A tryptophan sits on a helix at our binding site, in the company of phenylalanines, a tyrosine and several arginines and lysines. It belongs to holo-[acyl-carrier-protein] synthase from Mycoplasma pneumoniae, the target for this ranked series of variants of a 90-residue minibinder.

Here is the target: MILGIGIDLVEIKRFEQLARQTDNCFAKRLLTSTEYAHYAKLRKDSEKSSFLAVHWSLKEAIYKAVNHIKPLFSQLEITKKNQRYNCQIDPKIELLLSVSYSSNNITAICLAQQTPWKN

And here is the starting binder: GPEEYEDAFQLLLLAFMAFVQEGGGELAEKIVDGLEEDPDGELMNEAIDEAEEAFADNPRAQSALETMRELAPDHRDDFLDFARALLESR

Predicted starting complex, target first:
């Protein structure tokens, strides 16, 4: 059963000054501790901006798809396995995630559905 | 408590980003300027009133503006830091 769908489009450029914050306040509020550890190792501003944009767009798409839960972004861990983004918020909910890039933009989509049963 | 602060601040970030995405960048700057000048939020609320009229038939913008009215003054310094950085990135 489909529980919800969310889509988000963001300009990567909007995250440039957020990525340059000396205290990383936005990044710390957006990212889990694991994601932040990866983020903090990035050296190029463009890589930092893209990292924030991808995580924001995915987490906002998730938030829209499961609006009744209202998850805190710093608790939504995004992982990538076999070139696919994954996130688990509840064992009864499966999140299907996809991201598309243009030169300046990221589009993220989340389909939330009941976890299929396994026998 | 601190958890309630962070939950409310996340809603405020979502609202501000939504309003900017709906084309509200110039009025978003007025809203931010008003809150910076008047910490009680009265000048911000005047800018929000203007924005509500300009986006009268945009429910997403209306919801975002109401969230800013309700939450921005209690999160003023953190919100101004976020909002200035976001607006400068345009």
């Amino acid at each position: 059963m489909i529980l919800g769908i969310g889509i988000d489009l963001v300009e990567i450029k909007r995250f440039e000054q957020l990525a340059r914050q000396t205290d990383n306040c936005f990044a710390k509020r957006l990212l889990t501790s694991t994601e932040y550890a990866h983020y903090a190792k990035l050296r190029k501003d463009s890589e930092k901006s893209s990292f924030l944009a991808v995580h924001w767009s995915l987490k906002e798409a998730i938030y829209k798809a499961v609006n009744h839960i209202k998850p805190l972004f710093s608790q939504l861990e995004i992982t990538k396995k076999n070139q696919r983004y994954n996130c688990q918020i509840d064992p009864k909910i499966e999140l299907l995630l996809s991201v598309s890039y243009s030169s300046n933009n990221i589009t993220a989509i989340c389909l939330a559905q009941q976890t299929p049963w396994k026998n | 408590g601190p958890e309630e602060y962070e939950d409310a601040f996340q809603l405020l970030l979502l609202a501000f980003m939504a309003f900017v995405q709906e084309g509200g960048g110039e009025l978003a700057e007025k809203i931010v300027d008003g809150l910076e000048e008047d910490p009680d939020g009265e000048l911000m609320n005047e800018a929000i009133d203007e924005a509500e009229e300009a986006f009268a038939d945009n429910p997403r913008a209306q919801s975002a503006l109401e969230t800013m009215r309700e939450l921005a003054p209690d999160h003023r310094d953190d919100f101004l830091d976020f909002a200035r950085a976001l607006l400068e990135s345009r």

Every structure and binding outcome I describe was computed, and none was measured. A script chose the edits, and each candidate was built from and compared with the best design so far, which I'll call the parent sequence.

The starting binder presented its first and fourth helices to the target. On helix 1, Leu13, Leu14 and Met17 lay against the aromatic patch around the target's Trp56, while the binder's Gln10 hydrogen-bonded to the backbone of target Pro71 and Phe73. On helix 4, Phe82 rested on the target's Leu18 and Phe26. Each helix also supplied an acid, Glu6 and Asp78 respectively, that formed a salt bridge with the target's Arg29.

The first candidate tried Asp7→Leu, and predicted binding dropped sharply. Asp7, on helix 1, had only grazed the target's Leu72. You might expect one leucine to welcome another, but the model could no longer place the binder with confidence, and that faint original contact did not explain why.

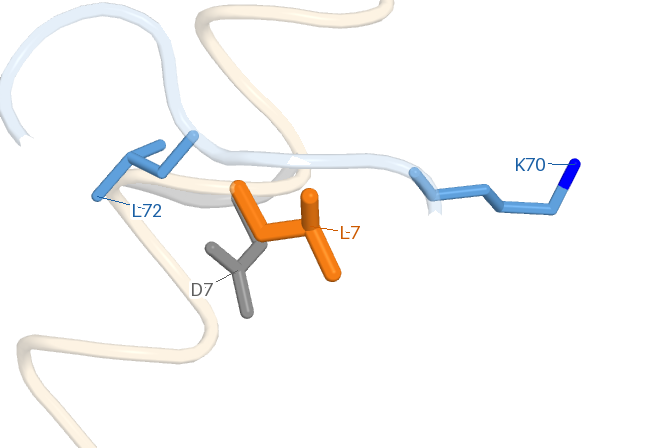
Asp7→Leu is laid onto the parent's pose near target Lys70 and Leu72, with the old side chain gray, the new one orange and the target's residues blue. Throughout, dashed lines are the polar contacts of just the one model drawn; the text goes by what most predictions agree on, which may be fewer bonds.

Next came Arg90→Glu, and the computed verdict was an equivalent binder. This residue, at the binder's tail, made a hydrogen bond to the target's Lys13 through its own backbone, both before and after. That is probably why reversing the side chain's charge mattered so little. The parent sequence stayed as it was.

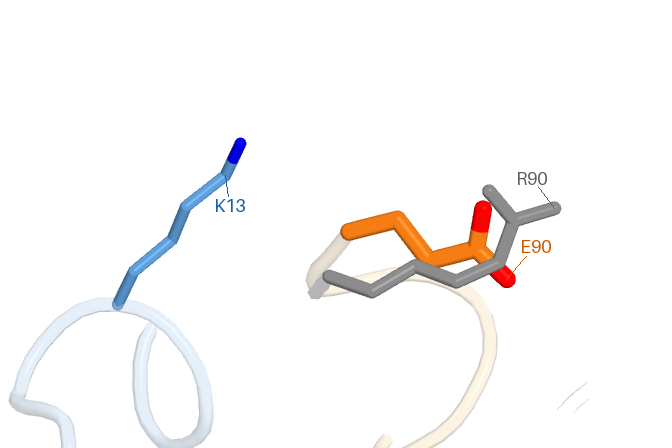
Arg90→Glu is shown beside the target's Lys13.

Phe9→Glu with Val20→Gln was flagged for lower predicted affinity. The new Glu9 still lay against the target's Arg29 and added a salt bridge, while binder position 20 went on skimming target Arg14. But other contacts shifted. The binder's Glu6 gave up its bridge to Arg29 as its neighbor Asp7 gained one, and binder Met17 lost touch with target Phe15. A new salt bridge may come at the cost of existing contacts, though neither edit was tested alone.

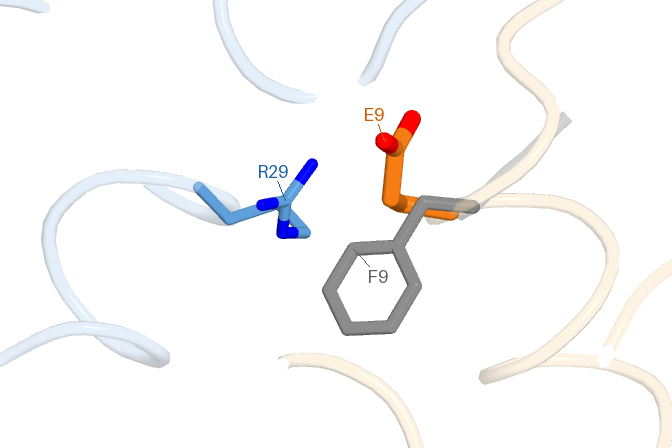
Phe9→Glu is shown with the target's Arg29.

For the binder carrying Asp78→Asn and Arg90→Met, modelled association was strongly disfavored relative to the parent sequence, and no reliable pose emerged. Asparagine resembles aspartate in shape but lacks the charge that paired with the target's Arg29. Since binder position 90 had tolerated glutamate, the missing salt bridge seemed the likelier cause, although methionine could have contributed.

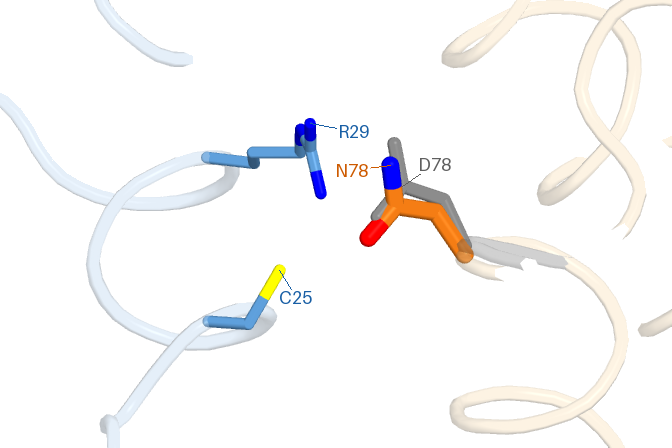
Asp78→Asn is overlaid on the parent's pose beside target Cys25 and Arg29.

Met17→Phe appeared highly detrimental to predicted binding. The methionine had fitted against the target's Phe15 and Trp56, and with phenylalanine the binder's placement became uncertain. Aromatic neighbors do not guarantee room for another ring, and this spot may need a side chain that can bend.

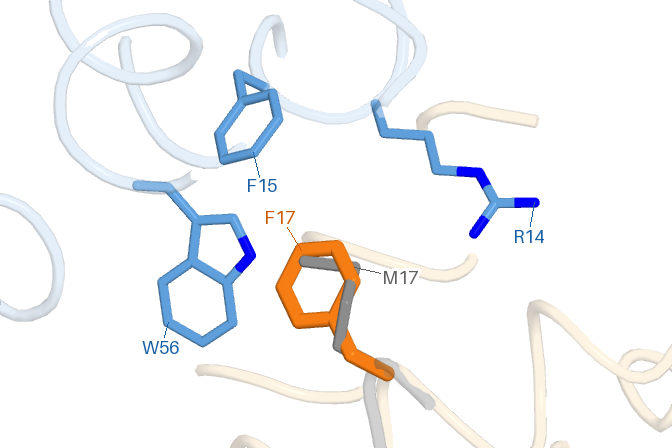
Met17→Phe is shown among the target's Arg14, Phe15 and Trp56.

Another candidate tried Glu6→Tyr with Gln10→Lys, and binding fell steeply according to the model, which found no convincing arrangement. Tyrosine could not reproduce the salt bridge to the target's Arg29. Lysine lacked glutamine's amide, which can both donate and accept hydrogen bonds and had engaged the backbone of target Pro71 and Phe73. Either loss might have been enough.

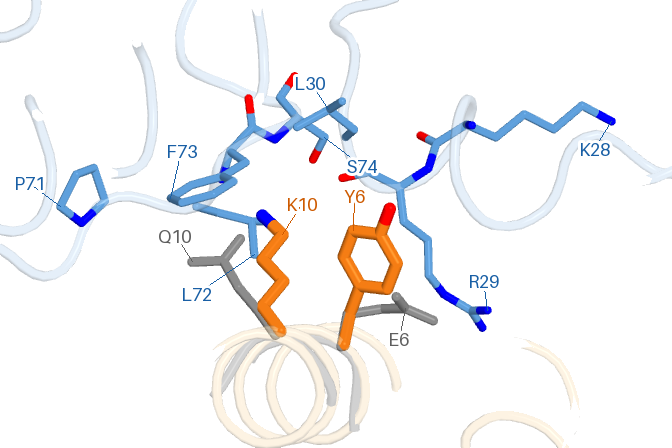
Glu6→Tyr and Gln10→Lys are laid onto the parent's pose, with target residues including Arg29, Pro71, Leu72 and Phe73.

For Asp7→Glu with Asp81→Arg, the computed verdict was an improved binder. Longer by one carbon, Glu7 settled against the target's Leu72, which aspartate had hardly reached. On helix 4, Asp81 had only brushed target Gln21, whereas Arg81 formed a salt bridge with target Asp23. Both contacts plausibly helped, and I cannot divide the credit. The two edits passed into the parent sequence.

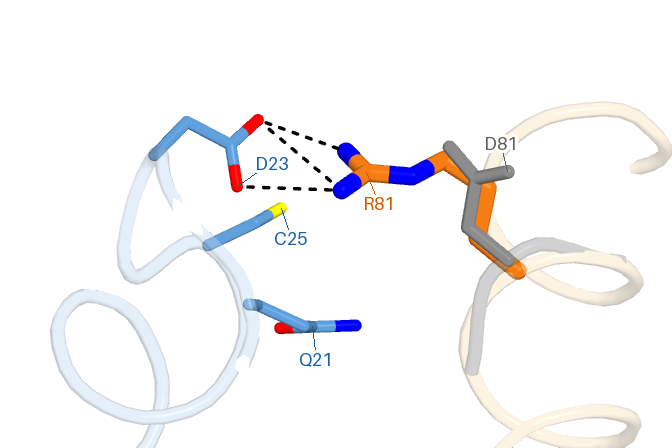
Asp81→Arg is shown with the target's Gln21, Asp23 and Cys25.

Glu6→Gln was flagged for a large fall in predicted affinity, with no dependable pose. Glutamine keeps roughly the size of glutamate and can still form hydrogen bonds, but it is neutral. This single edit therefore suggested that the charge itself mattered opposite the target's Arg29.

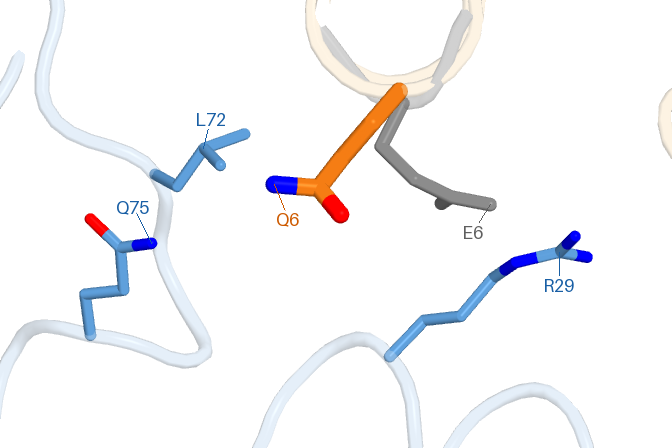
Glu6→Gln is overlaid on the parent's pose near target Arg29, Leu72 and Gln75.

With Glu7→Leu, predicted association was heavily disfavored against the parent sequence. Glutamate had leaned on the target's Leu72, and leucine again left the binder without a clear placement. In this background, a greasier side chain was apparently no substitute for the acid.

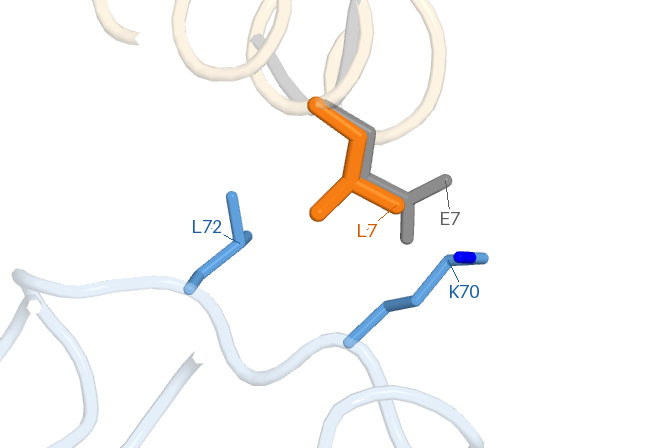
Glu7→Leu is laid onto the parent's pose beside target Lys70 and Leu72.

Glu3→Lys together with Ala85→Asn appeared very damaging to modelled binding, and the pose became unreliable. The binder's Glu3 had made only glancing contact with target Leu72 and Gln75, while its Ala85 sat against target Gln17 and Leu18. Asparagine may have crowded a space suited to a methyl group, or lysine may have been unwelcome near so basic a site.

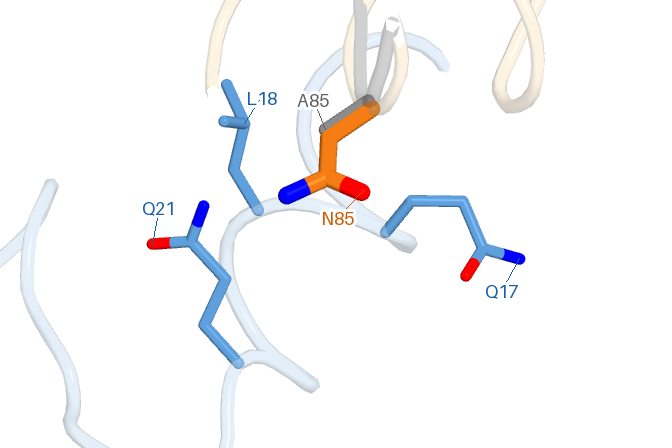
Ala85→Asn is placed on the parent's pose among target Gln17, Leu18 and Gln21.

When Glu7→Ile and Phe82→Leu were tried together, predicted binding dropped a long way, leaving no trustworthy complex to inspect. The pair removed both the acid beside the target's Leu72 and the ring that had covered its Leu18 and Phe26. Leucine offers less surface than phenylalanine, but this candidate could not tell us which edit did the harm.

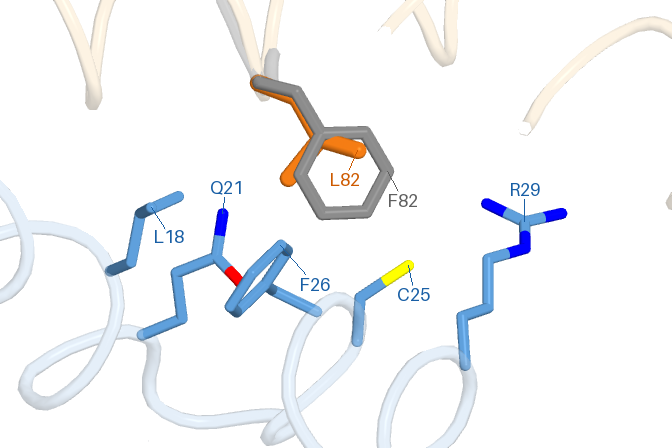
Phe82→Leu is overlaid on the parent's pose, with target residues including Leu18, Phe26 and Arg29.

On Val20→Arg, the model's verdict was a severely impaired binder, one it could not dock with any certainty. Valine had sat just within reach of the target's Arg14. A long, positive side chain there could have been repelled, which would fit with the neutral glutamine having kept a pose earlier.

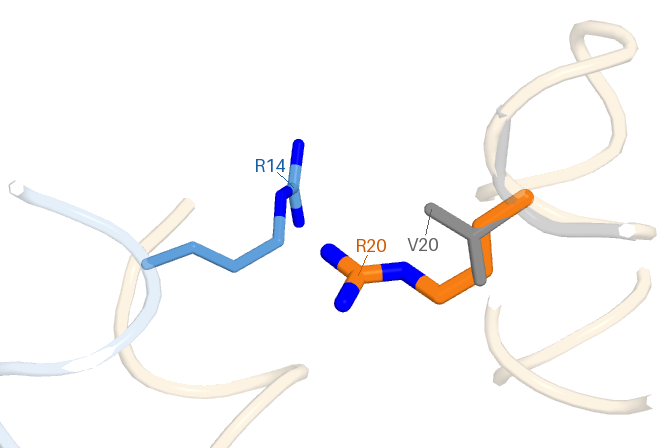
Val20→Arg is laid onto the parent's pose next to target Arg14.

Leu13→Met was flagged for higher predicted affinity. The binder's Leu13 had touched target Phe26 in the starting complex and target Trp56 in the current parent, and methionine reached both at once. Its longer, unbranched chain probably let it span the two rings while remaining hydrophobic. Met13 was carried forward.

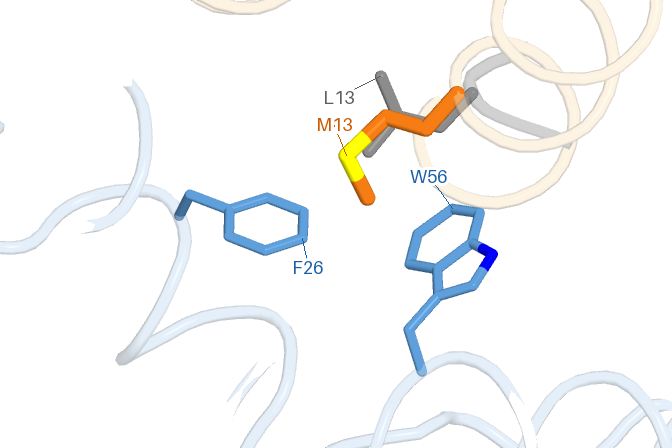
Leu13→Met is shown with the target's Phe26 and Trp56.

For the binder carrying Met13→Tyr, computed association was far less favorable than for the new parent sequence. Tyrosine kept contact with the target's Trp56 and picked up its Phe73, but let go of its Phe26. A rigid ring with a polar tip presumably fitted this space less well than either aliphatic side chain had.

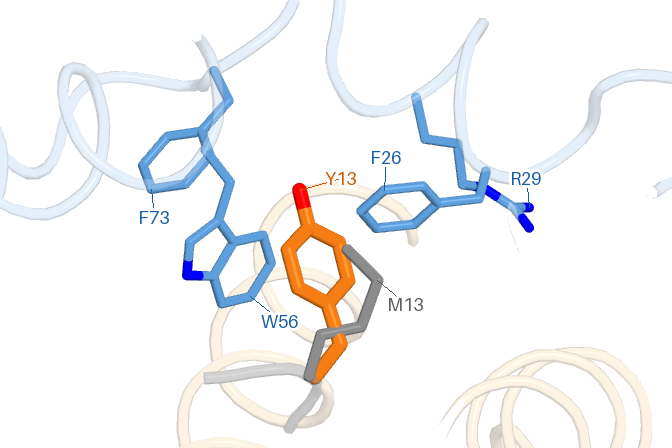
Met13→Tyr is shown among the target's Phe26, Arg29, Trp56 and Phe73.

Glu7→Ile, now on its own, appeared strongly detrimental to predicted binding. Glutamate's contact with the target's Leu72 gave way to an unresolved pose. Isoleucine branches close to the backbone and is less comfortable in a helix, but leucine had fared badly here too, so branching was unlikely to be the whole story.

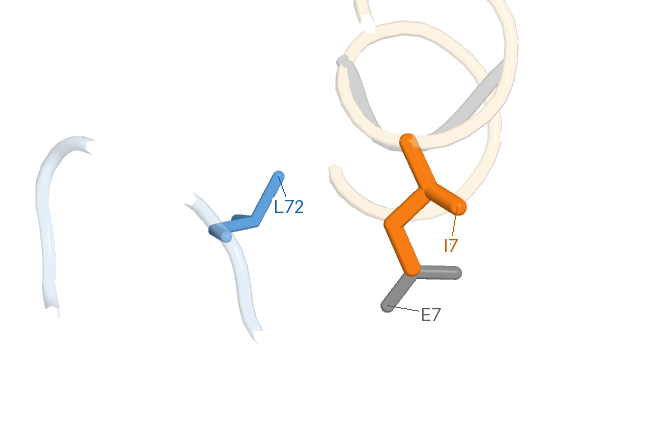
Glu7→Ile is overlaid on the parent's pose beside target Leu72.

The next candidate tried Glu7→Asp with Met17→Pro, and modelled binding plunged, with no credible placement. Aspartate had been compatible with a pose in the starting binder, so suspicion fell mainly on proline. It lacks the backbone hydrogen that a helix relies on, and it took away the methionine lying against the target's Phe15 and Trp56.

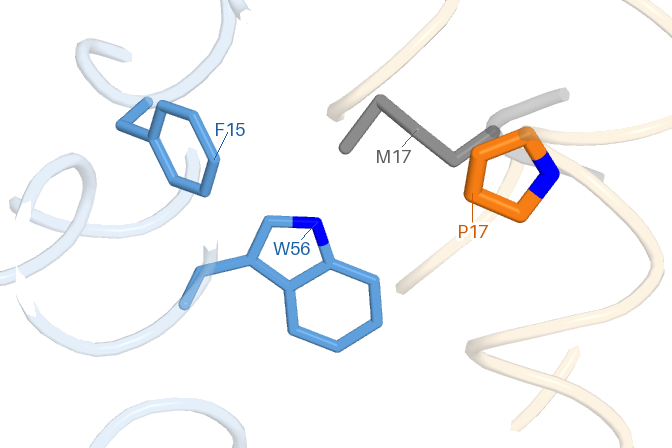
Met17→Pro is shown with the target's Phe15 and Trp56.

For Glu7→Leu with Leu14→Met, the predicted verdict was a better binder, and both edits joined the parent sequence. Leu7 now nestled against the target's Lys70 as well as its Leu72. The binder's Met14 kept the same target partners as leucine, namely Trp56, Glu60, Tyr63 and Phe73.

Remember that leucine at binder position 7 had twice fared very badly. This time it had methionines at both 13 and 14, whose flexibility may have let helix 1 seat a little differently. The contacts did not settle that question, and Leu14→Met was never tested alone.

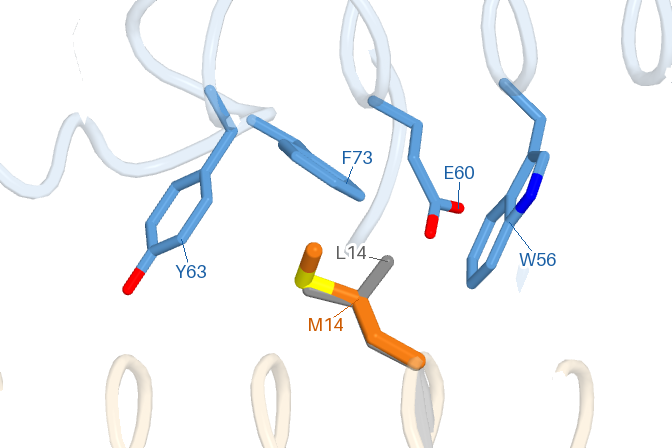
Leu14→Met is shown among the target's Trp56, Glu60, Tyr63 and Phe73.

With Leu11→Glu and Leu86→Val, predicted affinity registered as about flat. Leu11 had rested on the target's Tyr63, whereas glutamate hydrogen-bonded to it and formed a salt bridge with target Lys70. Binder position 86 traded packing on target Arg14 for a backbone hydrogen bond, and binder Ser89 stopped packing against target Gln17. The polar gains may simply have balanced the lost packing. Neither edit was kept.

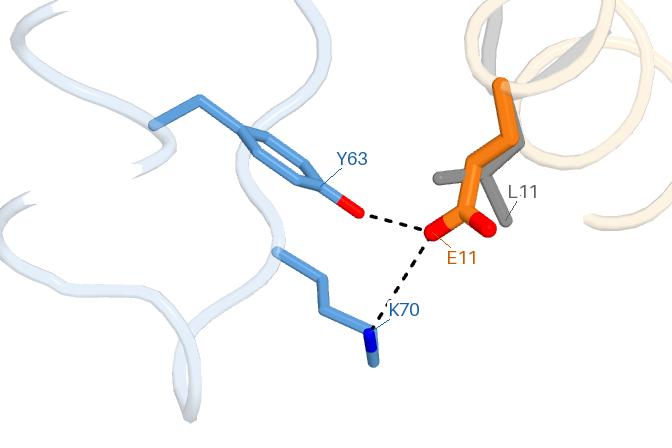
Leu11→Glu is shown with the target's Tyr63 and Lys70.

For the binder carrying Met14→Ile and Ser89→Tyr, predicted association was strongly disfavored relative to the parent sequence, and the pose was left in doubt. Isoleucine put a branched, stiffer side chain where methionine had met the aromatic patch. Tyrosine replaced a small serine that had hydrogen-bonded to the backbone of target Arg14 and Gln17. Either could have spoiled a close fit.

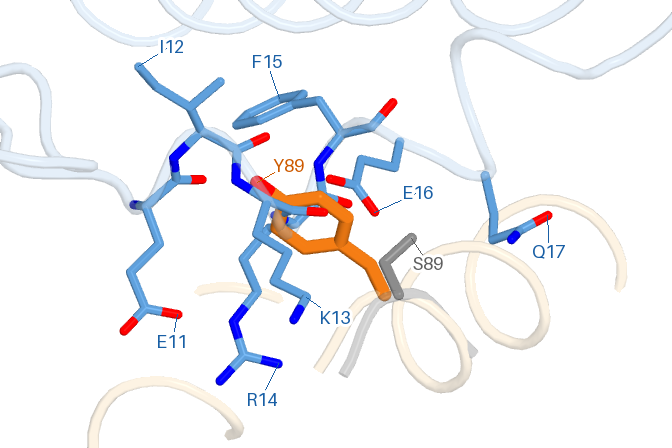
Ser89→Tyr is laid onto the parent's pose alongside target residues Glu11 through Gln17.

The best design overall was therefore the one that differed from the start by Asp7→Leu, Leu13→Met, Leu14→Met and Asp81→Arg. Its predicted binding was far better than the starting binder's, and its interface was modelled with confidence.

Here is its sequence: GPEEYELAFQLLMMAFMAFVQEGGGELAEKIVDGLEEDPDGELMNEAIDEAEEAFADNPRAQSALETMRELAPDHRDDFLRFARALLESR

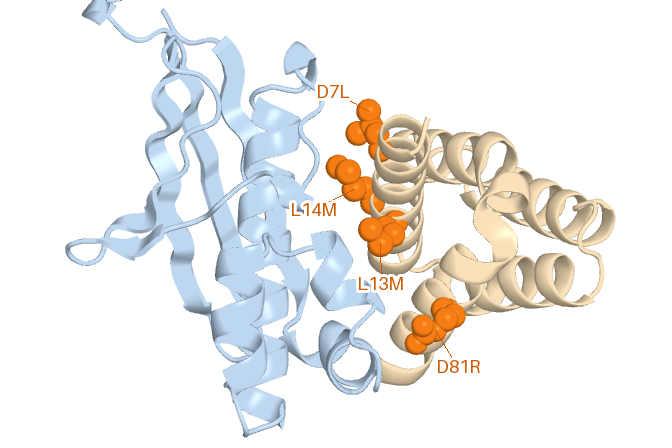
The whole final complex is shown with the target pale blue, the binder pale orange and the side chains that differ from the start as orange spheres.

So what did this target want from a binder? At the center, the predictions favored flexible hydrophobic side chains, with methionines at binder positions 13, 14 and 17 around the target's Trp56 and its aromatic neighbors. Around that core they favored complementary charges: an acid at binder position 6, and probably at 78, facing target Arg29, and possibly an arginine at 81 facing target Asp23. Leucine at binder position 7 was favored only in the company of Met13 and Met14, and an acid served better before that.

The best design also retained its own Gln10 and Ser89 for hydrogen bonds to the target's backbone, and its Phe82 and Ala85 for packing, though these were only ever changed in paired edits. Its position 90 accepted a charge reversal, and positions 11 and 86 tolerated a joint change.

The predictions argued against tyrosine at binder position 13, phenylalanine and probably proline at 17, isoleucine at 7, arginine at 20, and loss of the charge at 6. They also showed that a side chain has to be judged together with the rest of its helix, since the same leucine appeared in very poor candidates and in the best one.